Substitutions in a nanobody against a B12-binding domain-containing protein

The target was a B12-binding domain-containing protein from Alphaproteobacteria, with this sequence: MPEFQPLHQARSLSADNSGVSFFASQVVSLLADRSVKSVVEPHEQLIAGLITASLSGTKAAFSGLLTEVKRARISLAALSDVYIPIAARRMGQSWLDDELSWIDVTIGVGRLQSLLREIGTAWVADQAGDTGHGTVMLIVPEREQHTLGPMVATGQLRRYGVSVCLRIAPSFNELRSLMAARHFDGVMISVATKEKLESAAKTIQFLKTIMSSPTPIVVGGAVMSKVEDPASCTGADFSSNDIGAALEVMGLKFDAFCVLKRA

The starting nanobody, numbered sequentially rather than by an antibody scheme, was: QVQLQESGGGLVQPGGSLRLSCAASGSDFSKFDMGWYRQAPGKQREQVATIRRSGRIEYADSVKGRFTISRDNAKNTVYLQMNSLKPEDTAVYYCNAAWEGEDFGVLVSWGQGTQVTVSS

Predicted starting complex, target first:
Amino acid sequence: MPEFQPLHQARSLSADNSGVSFFASQVVSLLADRSVKSVVEPHEQLIAGLITASLSGTKAAFSGLLTEVKRARISLAALSDVYIPIAARRMGQSWLDDELSWIDVTIGVGRLQSLLREIGTAWVADQAGDTGHGTVMLIVPEREQHTLGPMVATGQLRRYGVSVCLRIAPSFNELRSLMAARHFDGVMISVATKEKLESAAKTIQFLKTIMSSPTPIVVGGAVMSKVEDPASCTGADFSSNDIGAALEVMGLKFDAFCVLKRA
Amino acid sequence: QVQLQESGGGLVQPGGSLRLSCAASGSDFSKFDMGWYRQAPGKQREQVATIRRSGRIEYADSVKGRFTISRDNAKNTVYLQMNSLKPEDTAVYYCNAAWEGEDFGVLVSWGQGTQVTVSS
Repeated sequence: MPEFQPLHQARSLSADNSGVSFFASQVVSLLADRSVKSVVEPHEQLIAGLITASLSGTKAAFSGLLTEVKRARISLAALSDVYIPIAARRMGQSWLDDELSWIDVTIGVGRLQSLLREIGTAWVADQAGDTGHGTVMLIVPEREQHTLGPMVATGQLRRYGVSVCLRIAPSFNELRSLMAARHFDGVMISVATKEKLESAAKTIQFLKTIMSSPTPIVVGGAVMSKVEDPASCTGADFSSNDIGAALEVMGLKFDAFCVLKRA
Repeated sequence: QVQLQESGGGLVQPGGSLRLSCAASGSDFSKFDMGWYRQAPGKQREQVATIRRSGRIEYADSVKGRFTISRDNAKNTVYLQMNSLKPEDTAVYYCNAAWEGEDFGVLVSWGQGTQVTVSS
């Protein structure tokens, strides 16, 4: 319960996510049945609209964005996996270029996280029609300012039909309780920075001490672009940001729809 | 891992002056956007003054002309010179640092705060 939250953050984050909820409900309905297409050239108007709407948070701005989404004919998966991350990266770059404050970026990215959360409920409803294709624990070893990467990965896993248990900065006692209460076909560790590889290694070491049978552990995240082989540094079995490859290591089945989408 | 320590608060008469300091440790200070924020009892925390790593400065309208923010990268310290203090300036003053995280993240750290009281 931090007493030190910024005035702008408290006002914006607590006061107005109605634009996000409005937009999420509309795009889930609009895009739920669209086929996934490769994103070769992202629509710049849609990226700009996401940035503008997420910074303002108003229903009016999100109504304008909805018009652009209708014109763009993109899938919900593309919105989640391509457009939202590009918008977040551009807001961060605009801060580095002195065009936005760090408060602006925190608010805007926070709204993009809320949007991802609301979109994610649609995949649980759509993709879990048959029996589950396995259960995965997804761990972020240390708390971070935002969790866009892990949230995108959660959505990707759910679209493969995988049940996902996402844990942010779990205690080792929490991990022990979860592993004792449930079967997991695999564990995924999401690491954003080189500095957090040590925490990931400690988490992996602990998990290995409490496993009753070998459970595959895959490490990924933004660190994949910063370190040659995070698996060797942390003791994970595999390093990948490719969800299909990670599931294959875990021995989990996925259908041709998911393979074609990733190709 | 970035730690911020404020100092220089206290009790001062209206019209008086104080200089707040905030020392940073743990990382490359020259890459930080630094700022001062304040929170009066029963009110929300508000931005007072910011100085970016580029040197760009912004002030809240309520303090323009009276407060001056500056930084000394060699000492890893940001300062707030507060002149012509008013009872309305009474608050806990917080130092803040923001810097680039991996990918598109913003990492933020706050100090513990220092009390400024402007009273007869």

All structures and outcomes described here were computed, and none was tested experimentally.

Round 1 changed valine 106 to histidine in the nanobody's CDR3, and the modelled interaction got weaker. Valine had rested against target Trp95 and Val105. Histidine also reached Trp102 and hydrogen-bonded to Thr106 and, through its backbone, His146, while binder Phe104 lost contact with His146. The added bonds may not have repaid the cost of burying a polar ring among hydrophobic side chains.

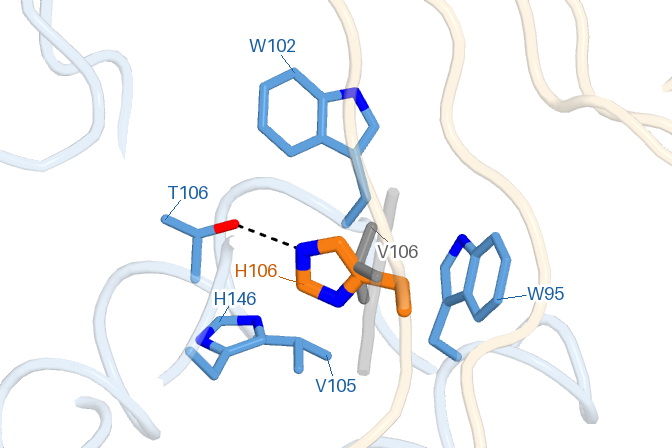
Valine 106 to histidine near target Trp95, Trp102 and Val105, with the old side chain gray, the new one orange and target residues blue. The close-ups each come from a single predicted structure, whose polar contacts are dashed; the text counts only contacts that most of the models share.

In round 2, arginine 52 to tyrosine in CDR2 was predicted to impair binding severely. Arginine had formed a salt bridge with target Asp98 and a hydrogen bond to the Leu100 backbone. The variant could not be placed reliably, perhaps because a neutral ring could not replace that charge pairing.

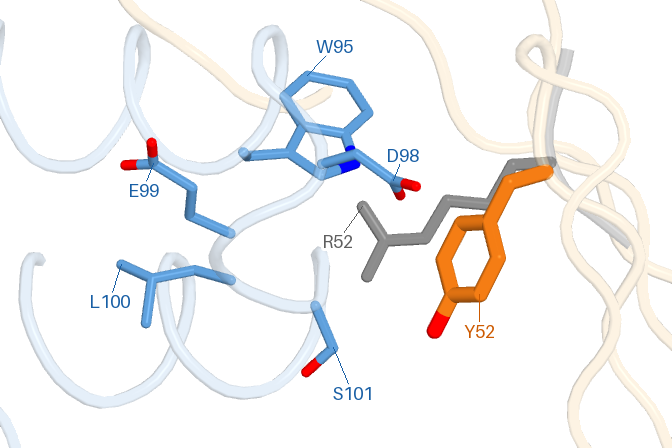
Arginine 52 to tyrosine beside target Asp98 and Leu100.

Round 3, arginine 56 to lysine in CDR2, left predicted binding about the same. Both side chains donated a hydrogen bond to the backbone of target Asp98, so either long, basic residue seemed to serve. The starting design remained the running best.

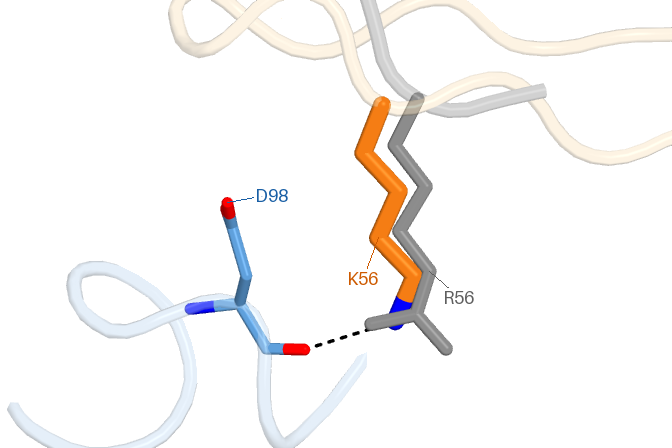
Arginine 56 to lysine beside target Asp98.

Round 4 combined arginine 53 to isoleucine and serine 54 to tyrosine in CDR2 with leucine 107 to valine in CDR3. The predicted effect was strongly negative, and no dependable pose emerged. Ser54 had hydrogen-bonded to target Asp98, whereas Arg53 and Leu107 had only grazed target Leu96 and Gln145. Crowding at Asp98 was a possible cause, but this round could not separate the substitutions.

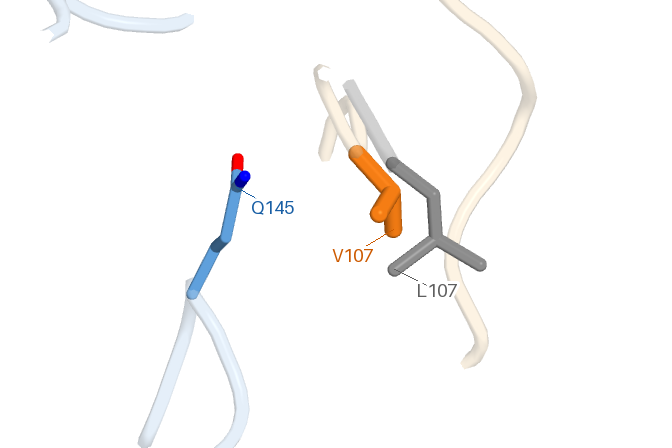
Leucine 107 to valine beside target Gln145.

Round 5 tried arginine 52 to threonine, which was predicted to diminish binding. Threonine hydrogen-bonded to target Asp98 but gave up the salt bridge and the bond to Leu100. The nanobody shifted, and although its Arg56 now paired with Asp98, its Asn96 and Trp110 lost interactions with target Trp102. Together with the tyrosine result, this suggested that position 52 needed arginine's reach and charge.

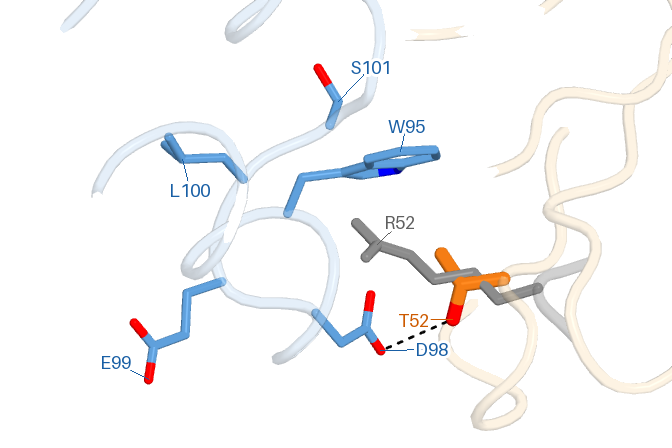
Arginine 52 to threonine near target Asp98 and Leu100.

With valine 106 to proline in round 6, the modelled interaction got stronger. In an adjusted pose, proline kept valine's contacts with target Trp95 and Val105 and added Trp102. Binder Arg53 gained backbone bonds to target Trp95 and Leu96, but it had also done so with histidine at 106. The likelier advantage was a compact, nonpolar ring that fitted the tryptophans and stiffened CDR3. This variant became the running best.

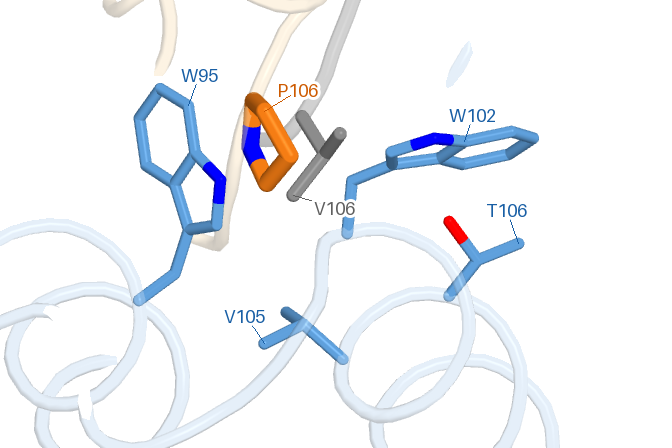
Valine 106 to proline among target Trp95, Trp102 and Val105.

Round 7 tested leucine 107 to valine alone, and it was predicted to improve binding. Leucine had lain against target Gln145, whereas valine only brushed Gln145 and His146. Nearby, binder Glu102 gained contact with Gln145, and Asp103 formed a salt bridge with target Arg89. The smaller side chain may have let the loop settle. Val107 was carried forward, and its result pointed to the CDR2 substitutions as the likely trouble in round 4.

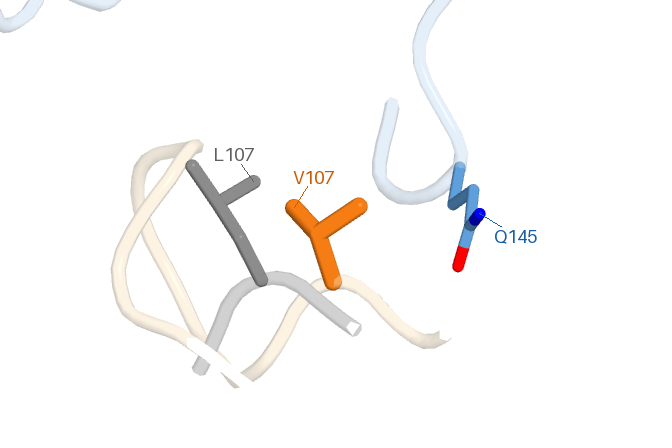
Leucine 107 to valine next to target Gln145.

Round 8 made three CDR3 substitutions: asparagine 96 to serine, alanine 98 to proline and phenylalanine 104 to glycine. Predicted binding fell sharply, leaving no trustworthy pose. Asn96 and Ala98 had both contacted target Trp102, the former with a hydrogen bond, and Phe104 had covered target Pro85, Ala88, Arg89 and Leu148. Two patches were altered at once, so no single cause could be assigned.

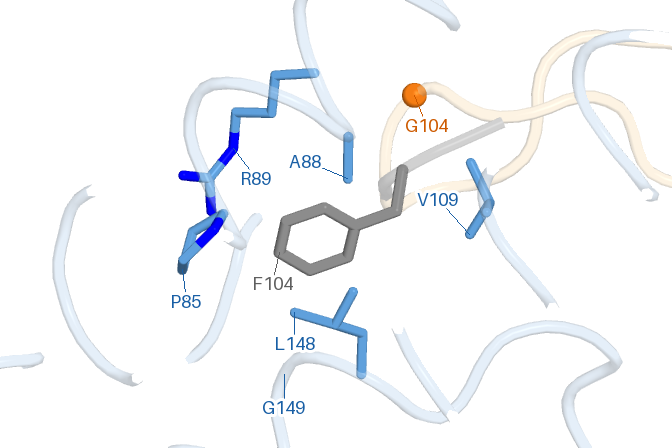
Phenylalanine 104 to glycine near target Pro85, Ala88, Arg89 and Leu148, with the variant laid onto the earlier pose.

In round 9, aspartate 33 to asparagine in CDR1 had a large negative predicted effect, and the model found no convincing placement. Aspartate had lain against target Trp95 and hydrogen-bonded to it. It also sat near target Asp98, yet removing this like-charge pairing brought no benefit. The carboxylate may have been the better acceptor for the indole NH of Trp95.

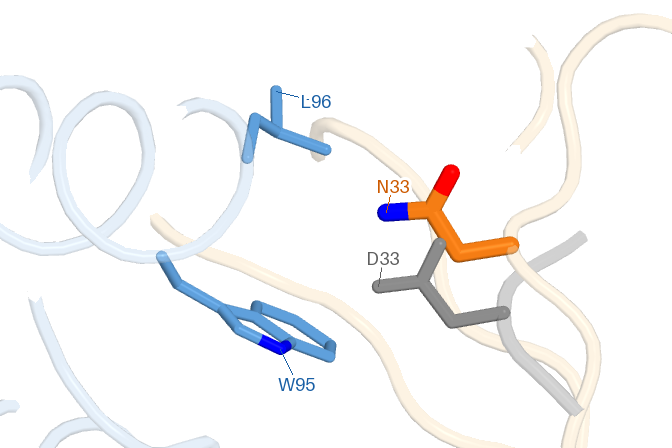
Aspartate 33 to asparagine near target Trp95 and Leu96.

Round 10, threonine 50 to isoleucine in CDR2, made little predicted difference. Threonine had just skimmed target Leu7, and isoleucine made no consistent contact, so the extra hydrophobic surface apparently found no partner. The running best kept Thr50.

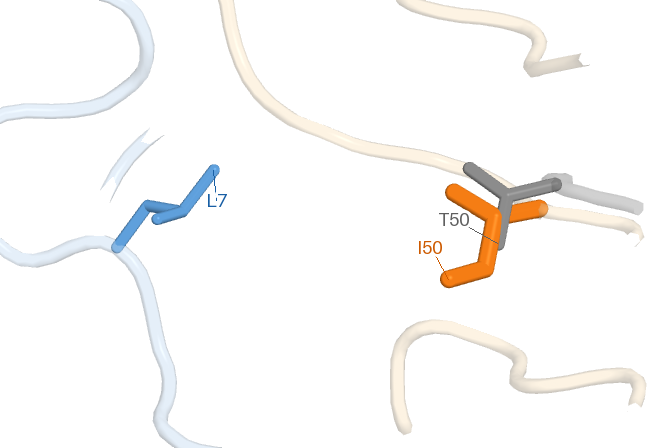
Threonine 50 to isoleucine near target Leu7.

Round 11 introduced arginine 53 to methionine, glutamate 102 to histidine and proline 106 to isoleucine, and the modelled interaction got much weaker. Methionine lost arginine's hold on target Trp95 and Leu96. Histidine hydrogen-bonded to target Glu144 but lacked glutamate's salt bridge to Lys196 and its bonds to the Gln145 and His146 backbone. Isoleucine kept proline's hydrophobic partners without the backbone bond to His146. The pose moved and binder Asp103 parted from target Arg89, so the loss could not be pinned on one substitution.

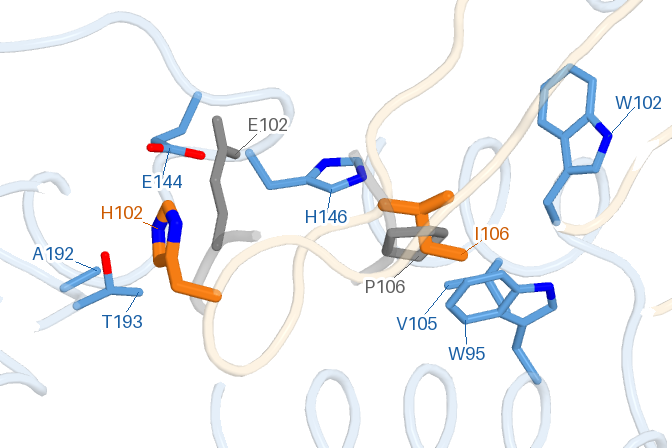
Glutamate 102 to histidine and proline 106 to isoleucine, with target Trp95, Trp102, Glu144 and His146.

Round 12 isolated phenylalanine 104 to glycine, which was predicted to diminish binding greatly. The ring's packing against target Pro85, Ala88, Arg89 and Leu148 gave way to a glancing contact with Gly92, and the nanobody shifted. The ring appeared to anchor CDR3 on this helix, and its removal alone could have accounted for round 8.

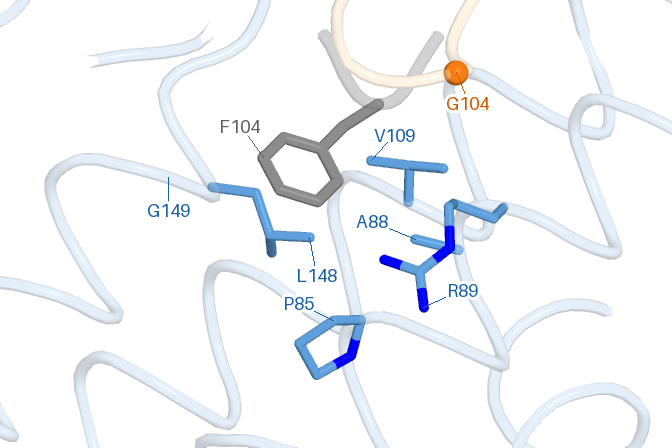
Phenylalanine 104 to glycine beside target Pro85, Ala88, Arg89 and Leu148.

Round 13 changed glutamate 102 to arginine, aspartate 103 to glutamate and phenylalanine 104 to tyrosine. The predicted effect was negative. Glu103 preserved the salt bridge to target Arg89, and tyrosine kept phenylalanine's partners. Arg102, however, lost glutamate's network around target Gln145, His146 and Lys196, and in the altered pose binder Pro106 lost its bond to His146. The charge reversal was the most plausible cause, though it was not tested alone.

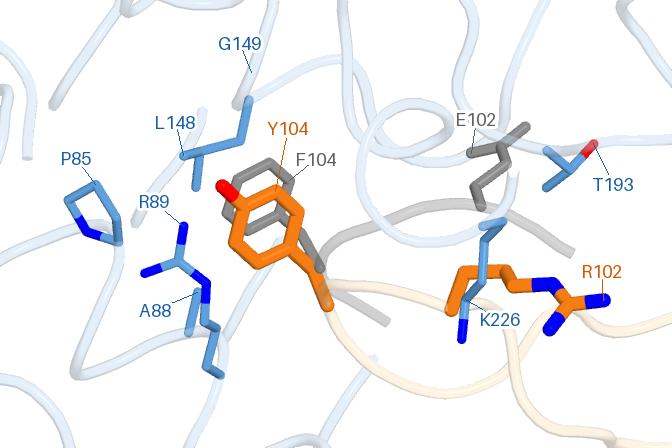
Phenylalanine 104 to tyrosine and glutamate 102 to arginine, with target Arg89, Leu148 and Lys226.

In round 14, glycine 105 to glutamate in CDR3 was predicted to impair binding. Glycine had sat loosely beside target Gly92, Val105 and His146. Glutamate pressed against His146 but formed no salt bridge, and binder Glu102 lost its bond to the Gln145 backbone. An unpaired charge probably suited this largely nonpolar spot poorly.

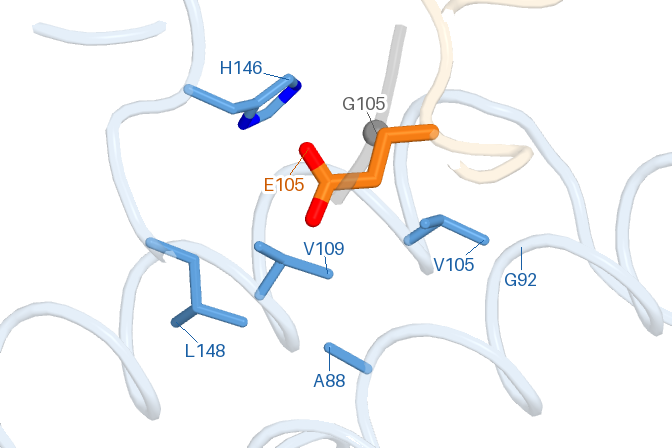
Glycine 105 to glutamate near target Val105, Val109 and His146.

Round 15 combined phenylalanine 32 to leucine in CDR1 with tryptophan 99 to phenylalanine and glycine 105 to leucine in CDR3, and was predicted to boost binding. Position 32 made no steady target contact before or after, and position 99 stayed at the fringe of target Trp95. Leu105 filled space against target Val109 and His146, while binder Phe104 now lay along target Arg89, Gly92, Gln93 and Leu96. Binder Asn96 lost its hydrogen bond to target Trp102. The new hydrophobic packing at 105 was the likeliest source of the gain, but was not isolated. All three substitutions entered the running best.

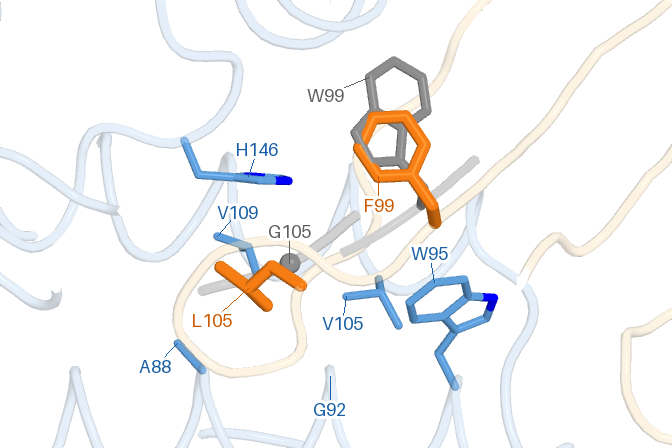
Glycine 105 to leucine and tryptophan 99 to phenylalanine, with target Trp95, Val109 and His146.

After round 16, with alanine 98 to leucine, phenylalanine 104 to arginine and proline 106 to valine, the modelled interaction was weaker. Leu98 touched the same target tryptophans as alanine. Arg104 hydrogen-bonded to target Gln93 but let go of Arg89 and Leu96, and Val106 kept Trp95 while losing Trp102 and Val105. Reduced packing at 104 and 106 would fit the earlier rounds, although their shares were unknown.

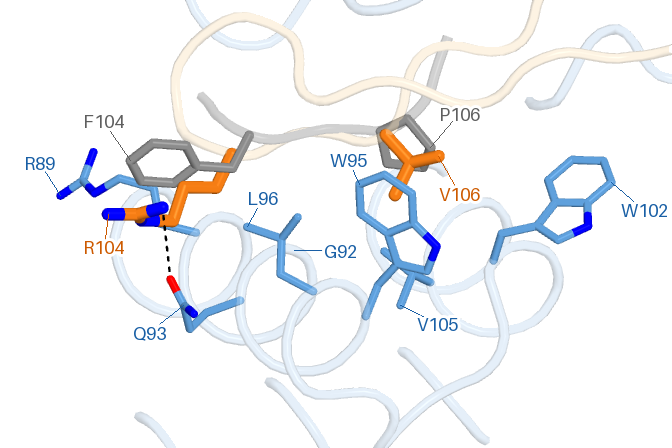
Proline 106 to valine and phenylalanine 104 to arginine, with target Arg89, Gln93, Trp95 and Trp102.

Round 17 changed phenylalanine 104 to methionine, leucine 105 to methionine and proline 106 to glutamate, and was predicted to impair binding heavily. The nanobody moved to another surface, where the methionines made only faint contact around target Leu166 and glutamate had no lasting partner. The salt bridge from binder Asp103 to target Arg89 disappeared. A charge facing the tryptophans was probably unfavorable, but two neighboring anchors had changed with it.

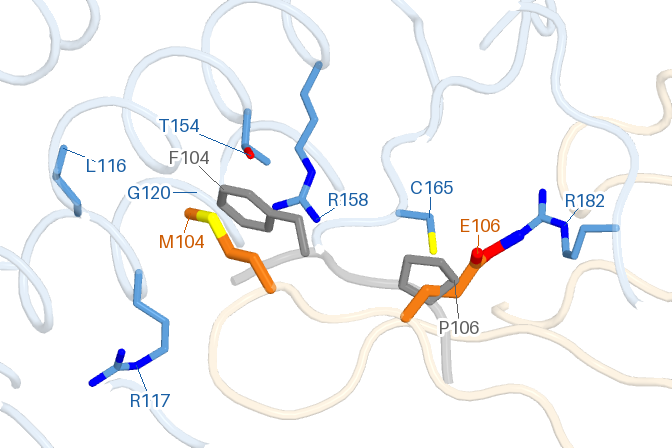
Proline 106 to glutamate and phenylalanine 104 to methionine, with the old binder laid onto the new pose near target Arg117, Thr154 and Arg158.

The best design overall came from round 15 and carried Leu32, Phe99, Leu105, Pro106 and Val107. It was predicted to bind far better than the start, with a confidently modelled interface. Its sequence was: QVQLQESGGGLVQPGGSLRLSCAASGSDFSKLDMGWYRQAPGKQREQVATIRRSGRIEYADSVKGRFTISRDNAKNTVYLQMNSLKPEDTAVYYCNAAFEGEDFLPVVSWGQGTQVTVSS

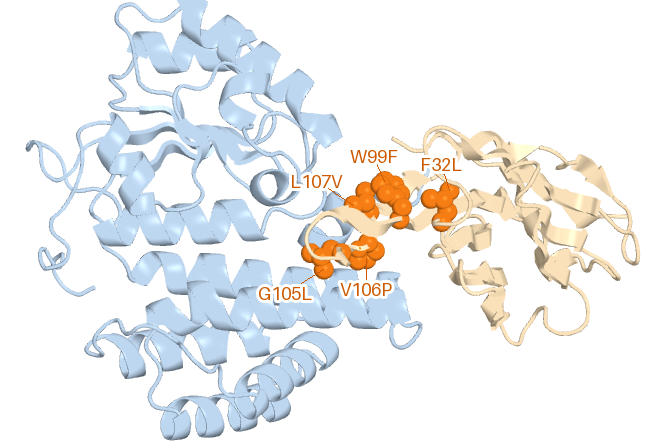
The final complex, with the target pale blue, the nanobody pale orange and side chains that differ from the start as orange spheres.

The predictions favored a hydrophobic CDR3 core: phenylalanine at 104 against the target helix bearing Arg89 and Gly92, proline at 106 among target Trp95, Trp102 and Val105, the smaller valine at 107 beside target Gln145, and probably leucine at 105 against target Val109 and His146. Around this core, they favored Asp33 bonded to target Trp95 and Arg52 paired with target Asp98. Binder Ser54 also bonded to Asp98, and Asp103 paired with target Arg89, though neither was tested alone. Positions 50 and 56 tolerated the replacements tried. The predictions argued against neutralizing 33 or 52, stripping the ring from 104, and placing polar or charged side chains at 105 or 106.